Tuning a nanobody against a Schistosoma ADF-H domain protein

The starting design is a nanobody of 118 residues, modelled against helices and neighboring loops of an ADF-H domain-containing protein from Schistosoma. Every structure and binding effect described here is computed, not measured.

The target, possibly a single domain of that protein: MDSGIRCQQSCIEAFEALKIHKHQRYLLFRICNKKEIEFLAGGDRKKNYDDLKNELIKAAMEGDGRYAVYDYETEGQAATLIFILWVPSSLDPKVKLLYAASKEAFKAKLDGVKHEVQINDVDEIDEQEIYRKVHKLS

The starting nanobody: EVQLVESGGGLVQPGGSLRLSCAASDYISSFNYMGWYRQAPGKGREFVAAIRDDGSTIYADSVKGRFTISRDNSKNTVYLQMNSLRAEDTAVYYCAALRGRGGVEVYWGQGTQVTVSS

Folding the sequences together gives this model.
Amino acid sequence: MDSGIRCQQSCIEAFEALKIHKHQRYLLFRICNKKEIEFLAGGDRKKNYDDLKNELIKAAMEGDGRYAVYDYETEGQAATLIFILWVPSSLDPKVKLLYAASKEAFKAKLDGVKHEVQINDVDEIDEQEIYRKVHKLS
Amino acid sequence: EVQLVESGGGLVQPGGSLRLSCAASDYISSFNYMGWYRQAPGKGREFVAAIRDDGSTIYADSVKGRFTISRDNSKNTVYLQMNSLRAEDTAVYYCAALRGRGGVEVYWGQGTQVTVSS
Repeated sequence: MDSGIRCQQSCIEAFEALKIHKHQRYLLFRICNKKEIEFLAGGDRKKNYDDLKNELIKAAMEGDGRYAVYDYETEGQAATLIFILWVPSSLDPKVKLLYAASKEAFKAKLDGVKHEVQINDVDEIDEQEIYRKVHKLS
Repeated sequence: EVQLVESGGGLVQPGGSLRLSCAASDYISSFNYMGWYRQAPGKGREFVAAIRDDGSTIYADSVKGRFTISRDNSKNTVYLQMNSLRAEDTAVYYCAALRGRGGVEVYWGQGTQVTVSS
């Protein structure tokens, strides 16, 4: 049925609050105890992609990955929700696999995500790549 | 094989100052991210401050305005100037560095104790 990993209700509540109420710029999620996806923290609307980059680097320093949702805004356009799979290459292979295997089940609970990126290296954490993907540039 | 060696920790009264140093065995310009974490007894490691390869700085909210990170490329050293110290700043302070070119490499120092006694 699913990956055997469950999503805590707080993840759904945080996502809906971001999507509907726009209180947060980004959300961070992690897999805990190999069993659950939990909402870890959010960044307020004053935060930007560089602030999210710092959170992803911190996760790498801890030996962990992240799922993130970033509310990407382009002037004159509606906001676009970007799903980020952060699996730094330094991770234990079992941790990498756990994040990769659980991704689709988790994304299925996040209605309204427009784009997905997988990032494995710090140099790949690049807002210009988000810009290109949203605007379908190559 | 990259080594990070912290120094400058010690005992200080509340309101006092300390300056931490982290000497690297490789050029510090080669790191995308270099900075400081701290760990109080019984707690997890927490981010304090970092300097990125473009020279920009990042601070945890709890230290903003009190701590200043800087670097000296000629000495291969990163500094943390800590002012207006409080009891809650007591921790082991670790130098950390990350390089992300064709793979993520993470390096940690051994830590230096900072004690703020009330």

Numbering runs sequentially along each chain, not by an antibody scheme. The binder's Tyr37, Leu98, Val106 and Trp108 gather around the target's helical Met61. Nearby, binder residues Tyr33, Phe47 and Ile58 meet the target's Ile57, Lys58 and Asn54, respectively. The binder's Arg52 forms a salt bridge with target Asp50, though it also lies near the like-charged Lys53. CDR3 reaches across to the target's loops at Pro88, Ser89, Ser90 and Asp121.

What does Asn32→Tyr do in the binder's CDR1? It brings a predicted gain. Asparagine packs only against the target's Val122, whereas tyrosine also lies against Ile57 and Lys53 and hydrogen-bonds to that lysine. The longer side chain seems to bridge helical surfaces that asparagine cannot span. This design becomes the running best.

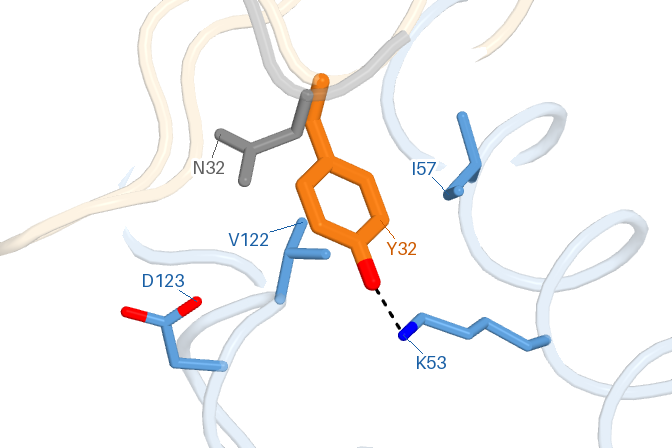
Asn32→Tyr beside Lys53, Ile57, Val122 and Asp123, with the old side chain gray, the new one orange and target residues blue. In every panel, a dashed line is a polar contact in that particular model; the description keeps to bonds found in a majority of the models.

How does Tyr32→Leu compare at the same position? It ranks about level. Leucine keeps the target's Val122 but gives up Lys53 and Ile57, while the binder's Leu98 picks up Val122 too. That extra nonpolar packing may offset the loss. Tyr32 stays.

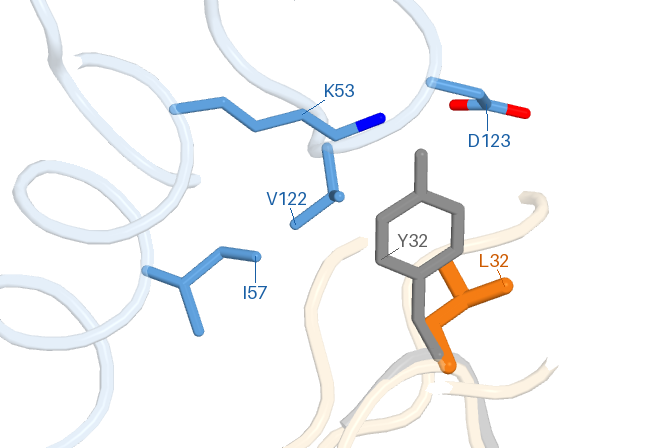
Tyr32→Leu near the target's Lys53, Ile57, Val122 and Asp123.

Over in CDR3, what comes of Val104→His? Predicted affinity is lower. Valine packs against the target's Pro88, Ser90 and Asp121, with a backbone hydrogen bond to Ser89; histidine retains only Ser90. The binder loop rearranges, Arg101 and Gly102 finding backbone bonds to target Val122 and Ser89 as Gly103 loses its bond to Asp121. A flat, polar ring probably fits this site poorly, and valine is kept.

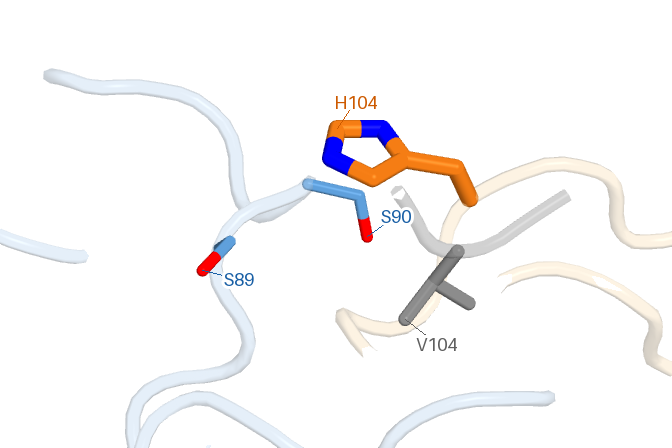
Val104→His near the target's Ser89 and Ser90, with the old binder laid onto the new pose.

Does Ile58→Met matter in CDR2? The ranking hardly moves. Both side chains rest on the target's Asn54, so the longer, more flexible methionine appears to find nothing further to hold. The running best keeps isoleucine.

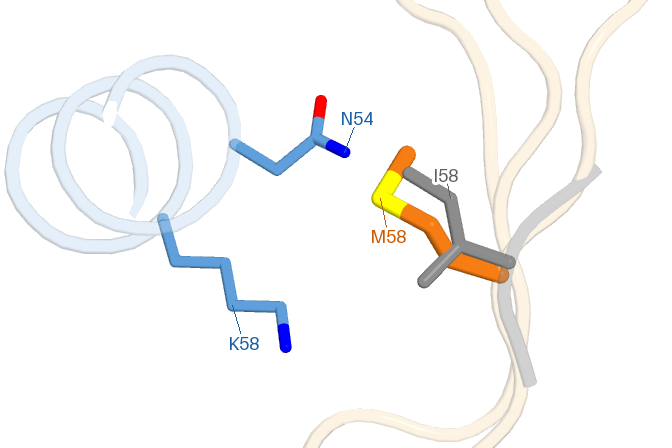
Ile58→Met beside the target's Asn54 and Lys58.

What happens when CDR3 takes Gly103→Asn? There is no clear predicted change. Glycine's backbone hydrogen-bonds to the target's Asp121, while asparagine loses that bond and only grazes Ser89. The bond may be dispensable on its own, with others anchoring the loop. Glycine remains.

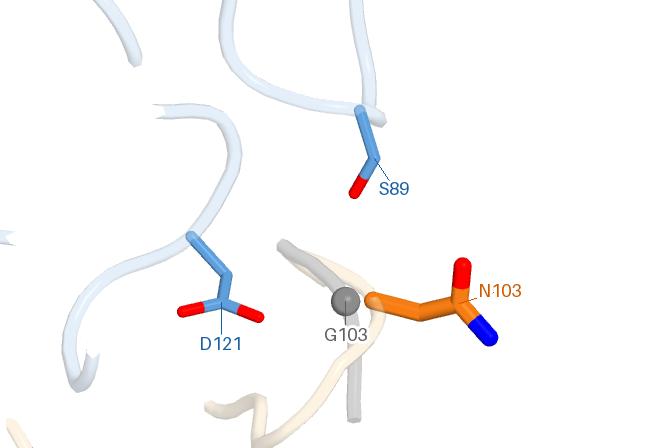
Gly103→Asn near the target's Ser89 and Asp121.

Further along CDR3, what is the effect of Val106→Asp? The predicted loss is large. Valine packs against the target's Met61, and with aspartate the complex can no longer be modelled reliably. A likely reason is the cost of stripping water from a carboxylate to set it against a nonpolar methionine. The substitution is dropped.

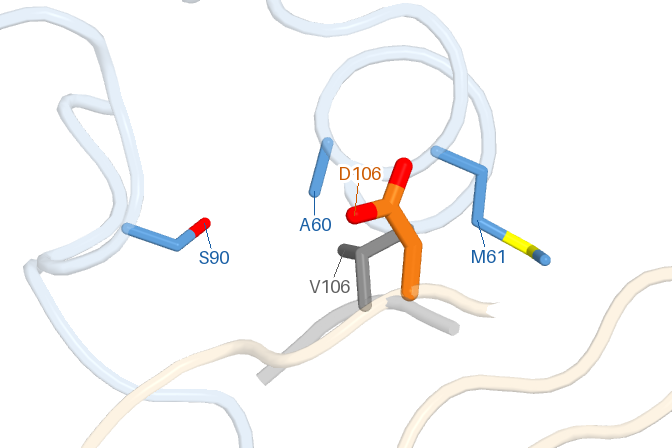
Val106→Asp with the target's Ala60, Met61 and Ser90.

How does the same loop respond to Gly100→Lys? Its predicted affinity is much the same. Glycine just brushes the target's Asp121, Val122 and Asp123, and lysine brushes only Asp123, although the binder's Leu98 gains packing on Val122. No salt bridge forms, which suggests that merely placing a positive charge near acidic residues achieves little. Gly100 stays.

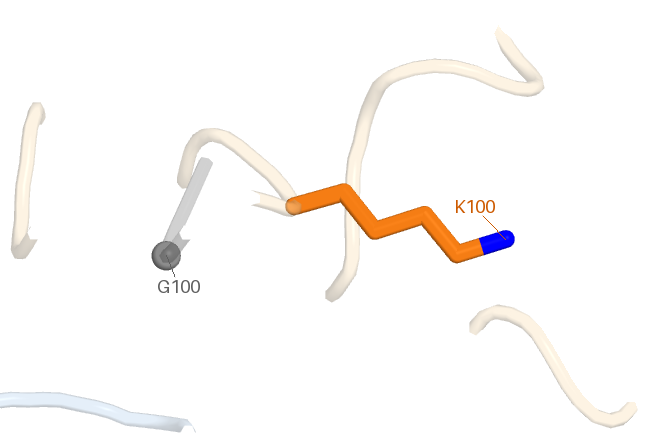
Gly100→Lys, with the old binder laid onto the new pose and no target residue close enough to draw.

What about Val104→Thr, which exchanges a methyl group for a hydroxyl? It ranks alongside the running best. Threonine still packs on the target's Pro88 and Asp121 and adds hydrogen bonds with Ser89 and Ser90, but the packing on Ser90 goes, as does the bond from binder Gly103 to Asp121. New polar bonds may only repay those losses and the water they displace. Valine is retained.

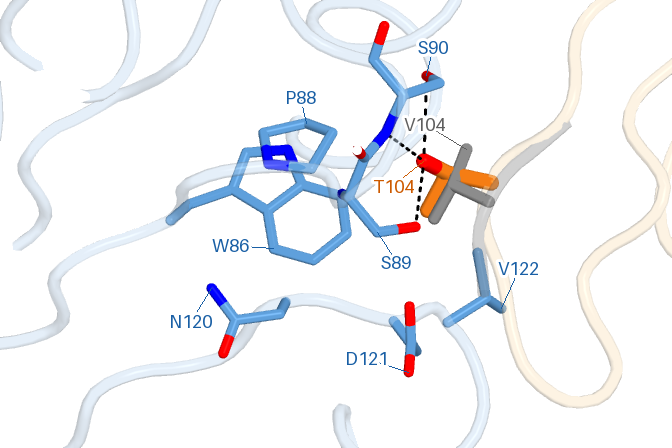
Val104→Thr among the target's Trp86, Pro88, Ser89, Ser90 and Asp121.

And Val104→Ile, which adds a carbon? This trial ranks higher. Isoleucine preserves all of valine's contacts and extends to Trp86, on a target strand. Together with the histidine and threonine results, this suggests a site that accepts a branched side chain and rewards extra nonpolar reach. Ile104 joins Tyr32 in the running best.

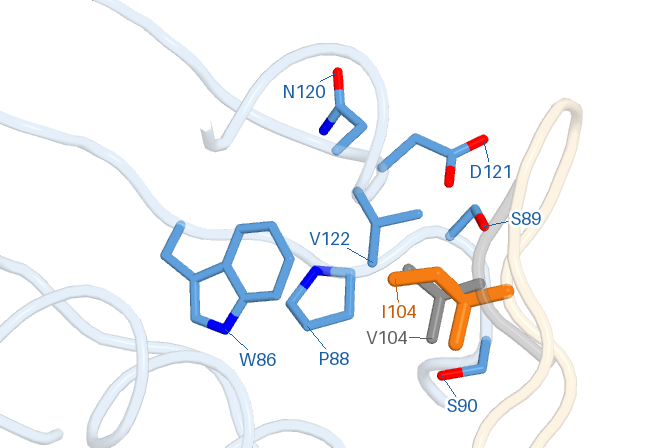
Val104→Ile among the target's Trp86, Pro88, Ser89, Ser90 and Asp121.

Back in CDR1, what follows from Tyr33→Ala? Predicted affinity is far lower. In the running best, this tyrosine covers the target's Ile57 and Met61; the alanine variant yields no trustworthy binding arrangement. A lone methyl group is presumably too small to cover that nonpolar stretch of helix. Alanine is not carried forward.

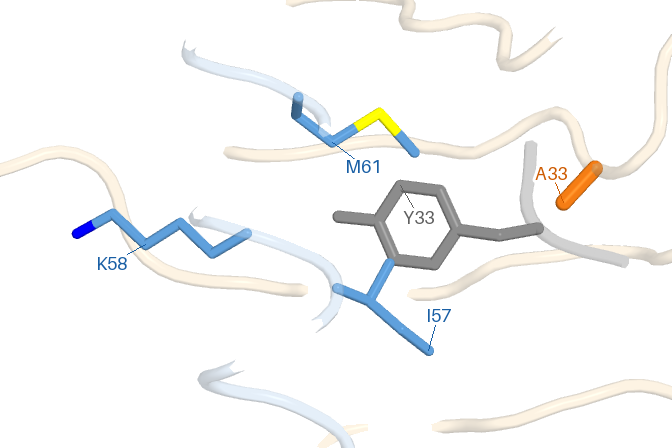
Tyr33→Ala beside the target's Ile57, Lys58 and Met61.

Near the base of CDR3, how does Leu98→His fare? It ranks far lower. Leucine sits against the target's Met61, and with histidine the nanobody's placement becomes uncertain. As at binder position 106, polar atoms probably suit this methionine patch badly, though the ring's shape could also be responsible. Leucine stays.

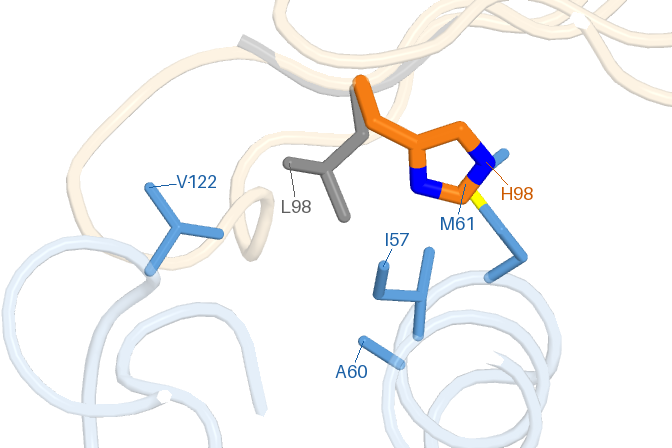
Leu98→His near the target's Ile57, Ala60, Met61 and Val122, with the variant laid onto the earlier design's pose.

What does removing a hydroxyl with Tyr32→Phe do? The result is a large predicted loss. In the current model, tyrosine packs on the target's Ile57 and Val122 without its earlier bond to Lys53, and phenylalanine packs on all three. Meanwhile the binder's Gly102 and Gly103 lose their backbone bonds to target Asp121, and Ile104 gains one. That shift in CDR3 may contribute, but the local contacts do not explain the drop. Nor is the hydroxyl an obvious answer, since leucine was tolerated before Ile104 arrived. Tyrosine is kept.

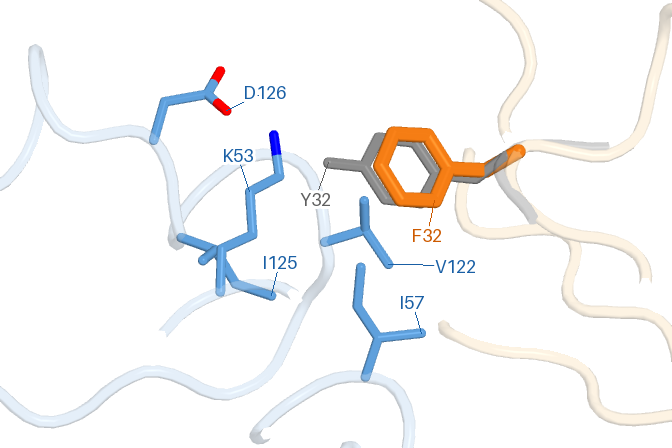
Tyr32→Phe with the target's Lys53, Ile57, Val122, Ile125 and Asp126.

How about Tyr32→Ser, which has a hydroxyl but no ring? It too ranks far lower. Serine makes no lasting contact with the target, surrendering Ile57 and Val122, although the binder's Ile104 now reaches Val122. Serine is probably too short here, even if phenylalanine shows that bulk alone is not enough. The running best is unchanged.

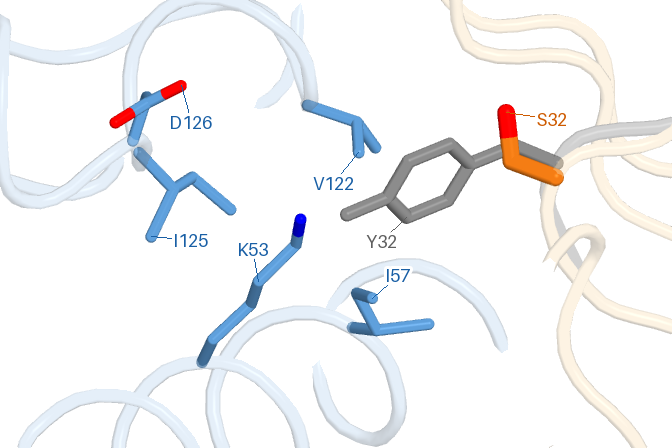
Tyr32→Ser with the target's Lys53, Ile57, Val122, Ile125 and Asp126.

Next door, where does Tyr33→Val lead? Predicted affinity is higher. Valine packs against the target's Ile57 and Met61, just as tyrosine does. Elsewhere in the binder, Tyr37 gains packing and a hydrogen bond with target Glu62, Leu98 reaches Ala60, and Trp108 leaves Met61. Valine may provide the cover that alanine lacks while letting its neighbors settle more favorably than the bulky ring allows. Val33 enters the running best.

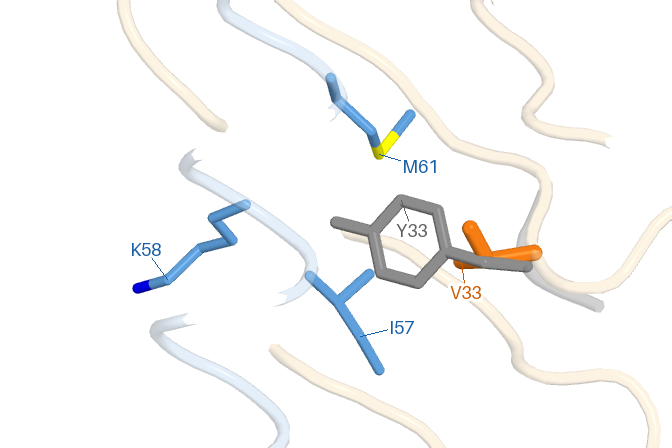
Tyr33→Val beside the target's Ile57, Lys58 and Met61.

Does Ser56→Gly make a difference in CDR2? The design ranks about the same. Neither residue holds a steady contact with the target, so there is apparently little at the interface to gain or lose. Serine remains.

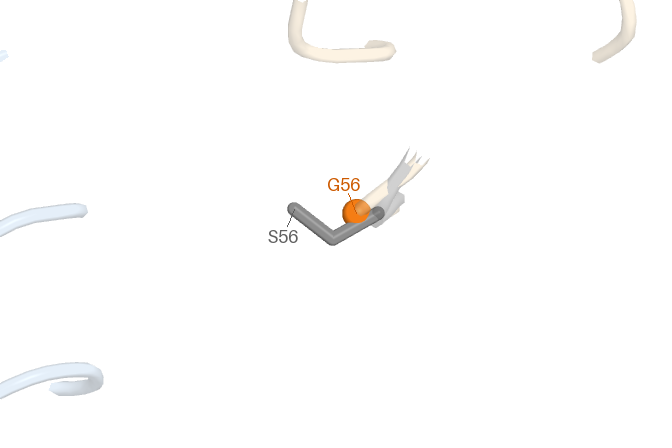
Ser56→Gly, with no target residue close enough to draw.

The best design overall carries Asn32→Tyr, Val104→Ile and Tyr33→Val. It ranks far higher than the start, and its interface is predicted with confidence.

Its sequence: EVQLVESGGGLVQPGGSLRLSCAASDYISSFYVMGWYRQAPGKGREFVAAIRDDGSTIYADSVKGRFTISRDNSKNTVYLQMNSLRAEDTAVYYCAALRGRGGIEVYWGQGTQVTVSS

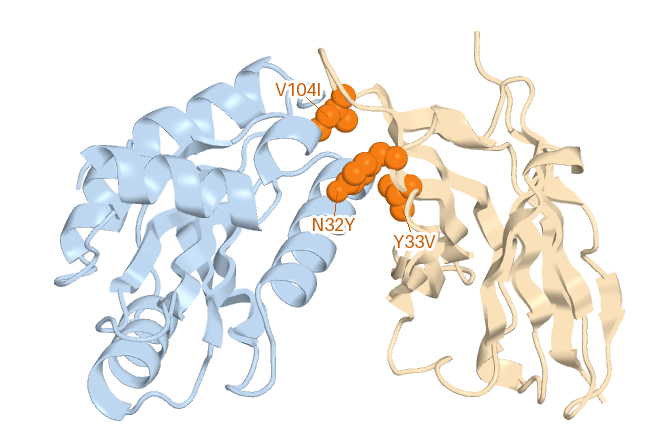
The whole final complex, with the target pale blue, the binder pale orange and the side chains that differ from the start as orange spheres.

For this target, the predictions favor nonpolar cover over the helical patch of Ile57, Ala60 and Met61. On the binder, that means leucine at 98, valine at 106 and a compact, branched valine at 33. They favor tyrosine at binder position 32, spanning the target's Ile57 and Val122 and, in the final model, bonding to Lys53. At binder position 104 they favor isoleucine, which reaches the target's Trp86 and Pro88 while CDR3's backbone bonds to Ser89 and Asp121. The binder's Tyr37 and Arg52 add polar links to target Glu62 and Asp50, though neither is tested by substitution.

The substitutions tried at binder positions 56, 58, 100 and 103 make little predicted difference. What the predictions disfavor is charge or a polar ring against the target's Met61 and, on the binder, alanine at 33, histidine at 104, and serine or even the closely related phenylalanine at 32.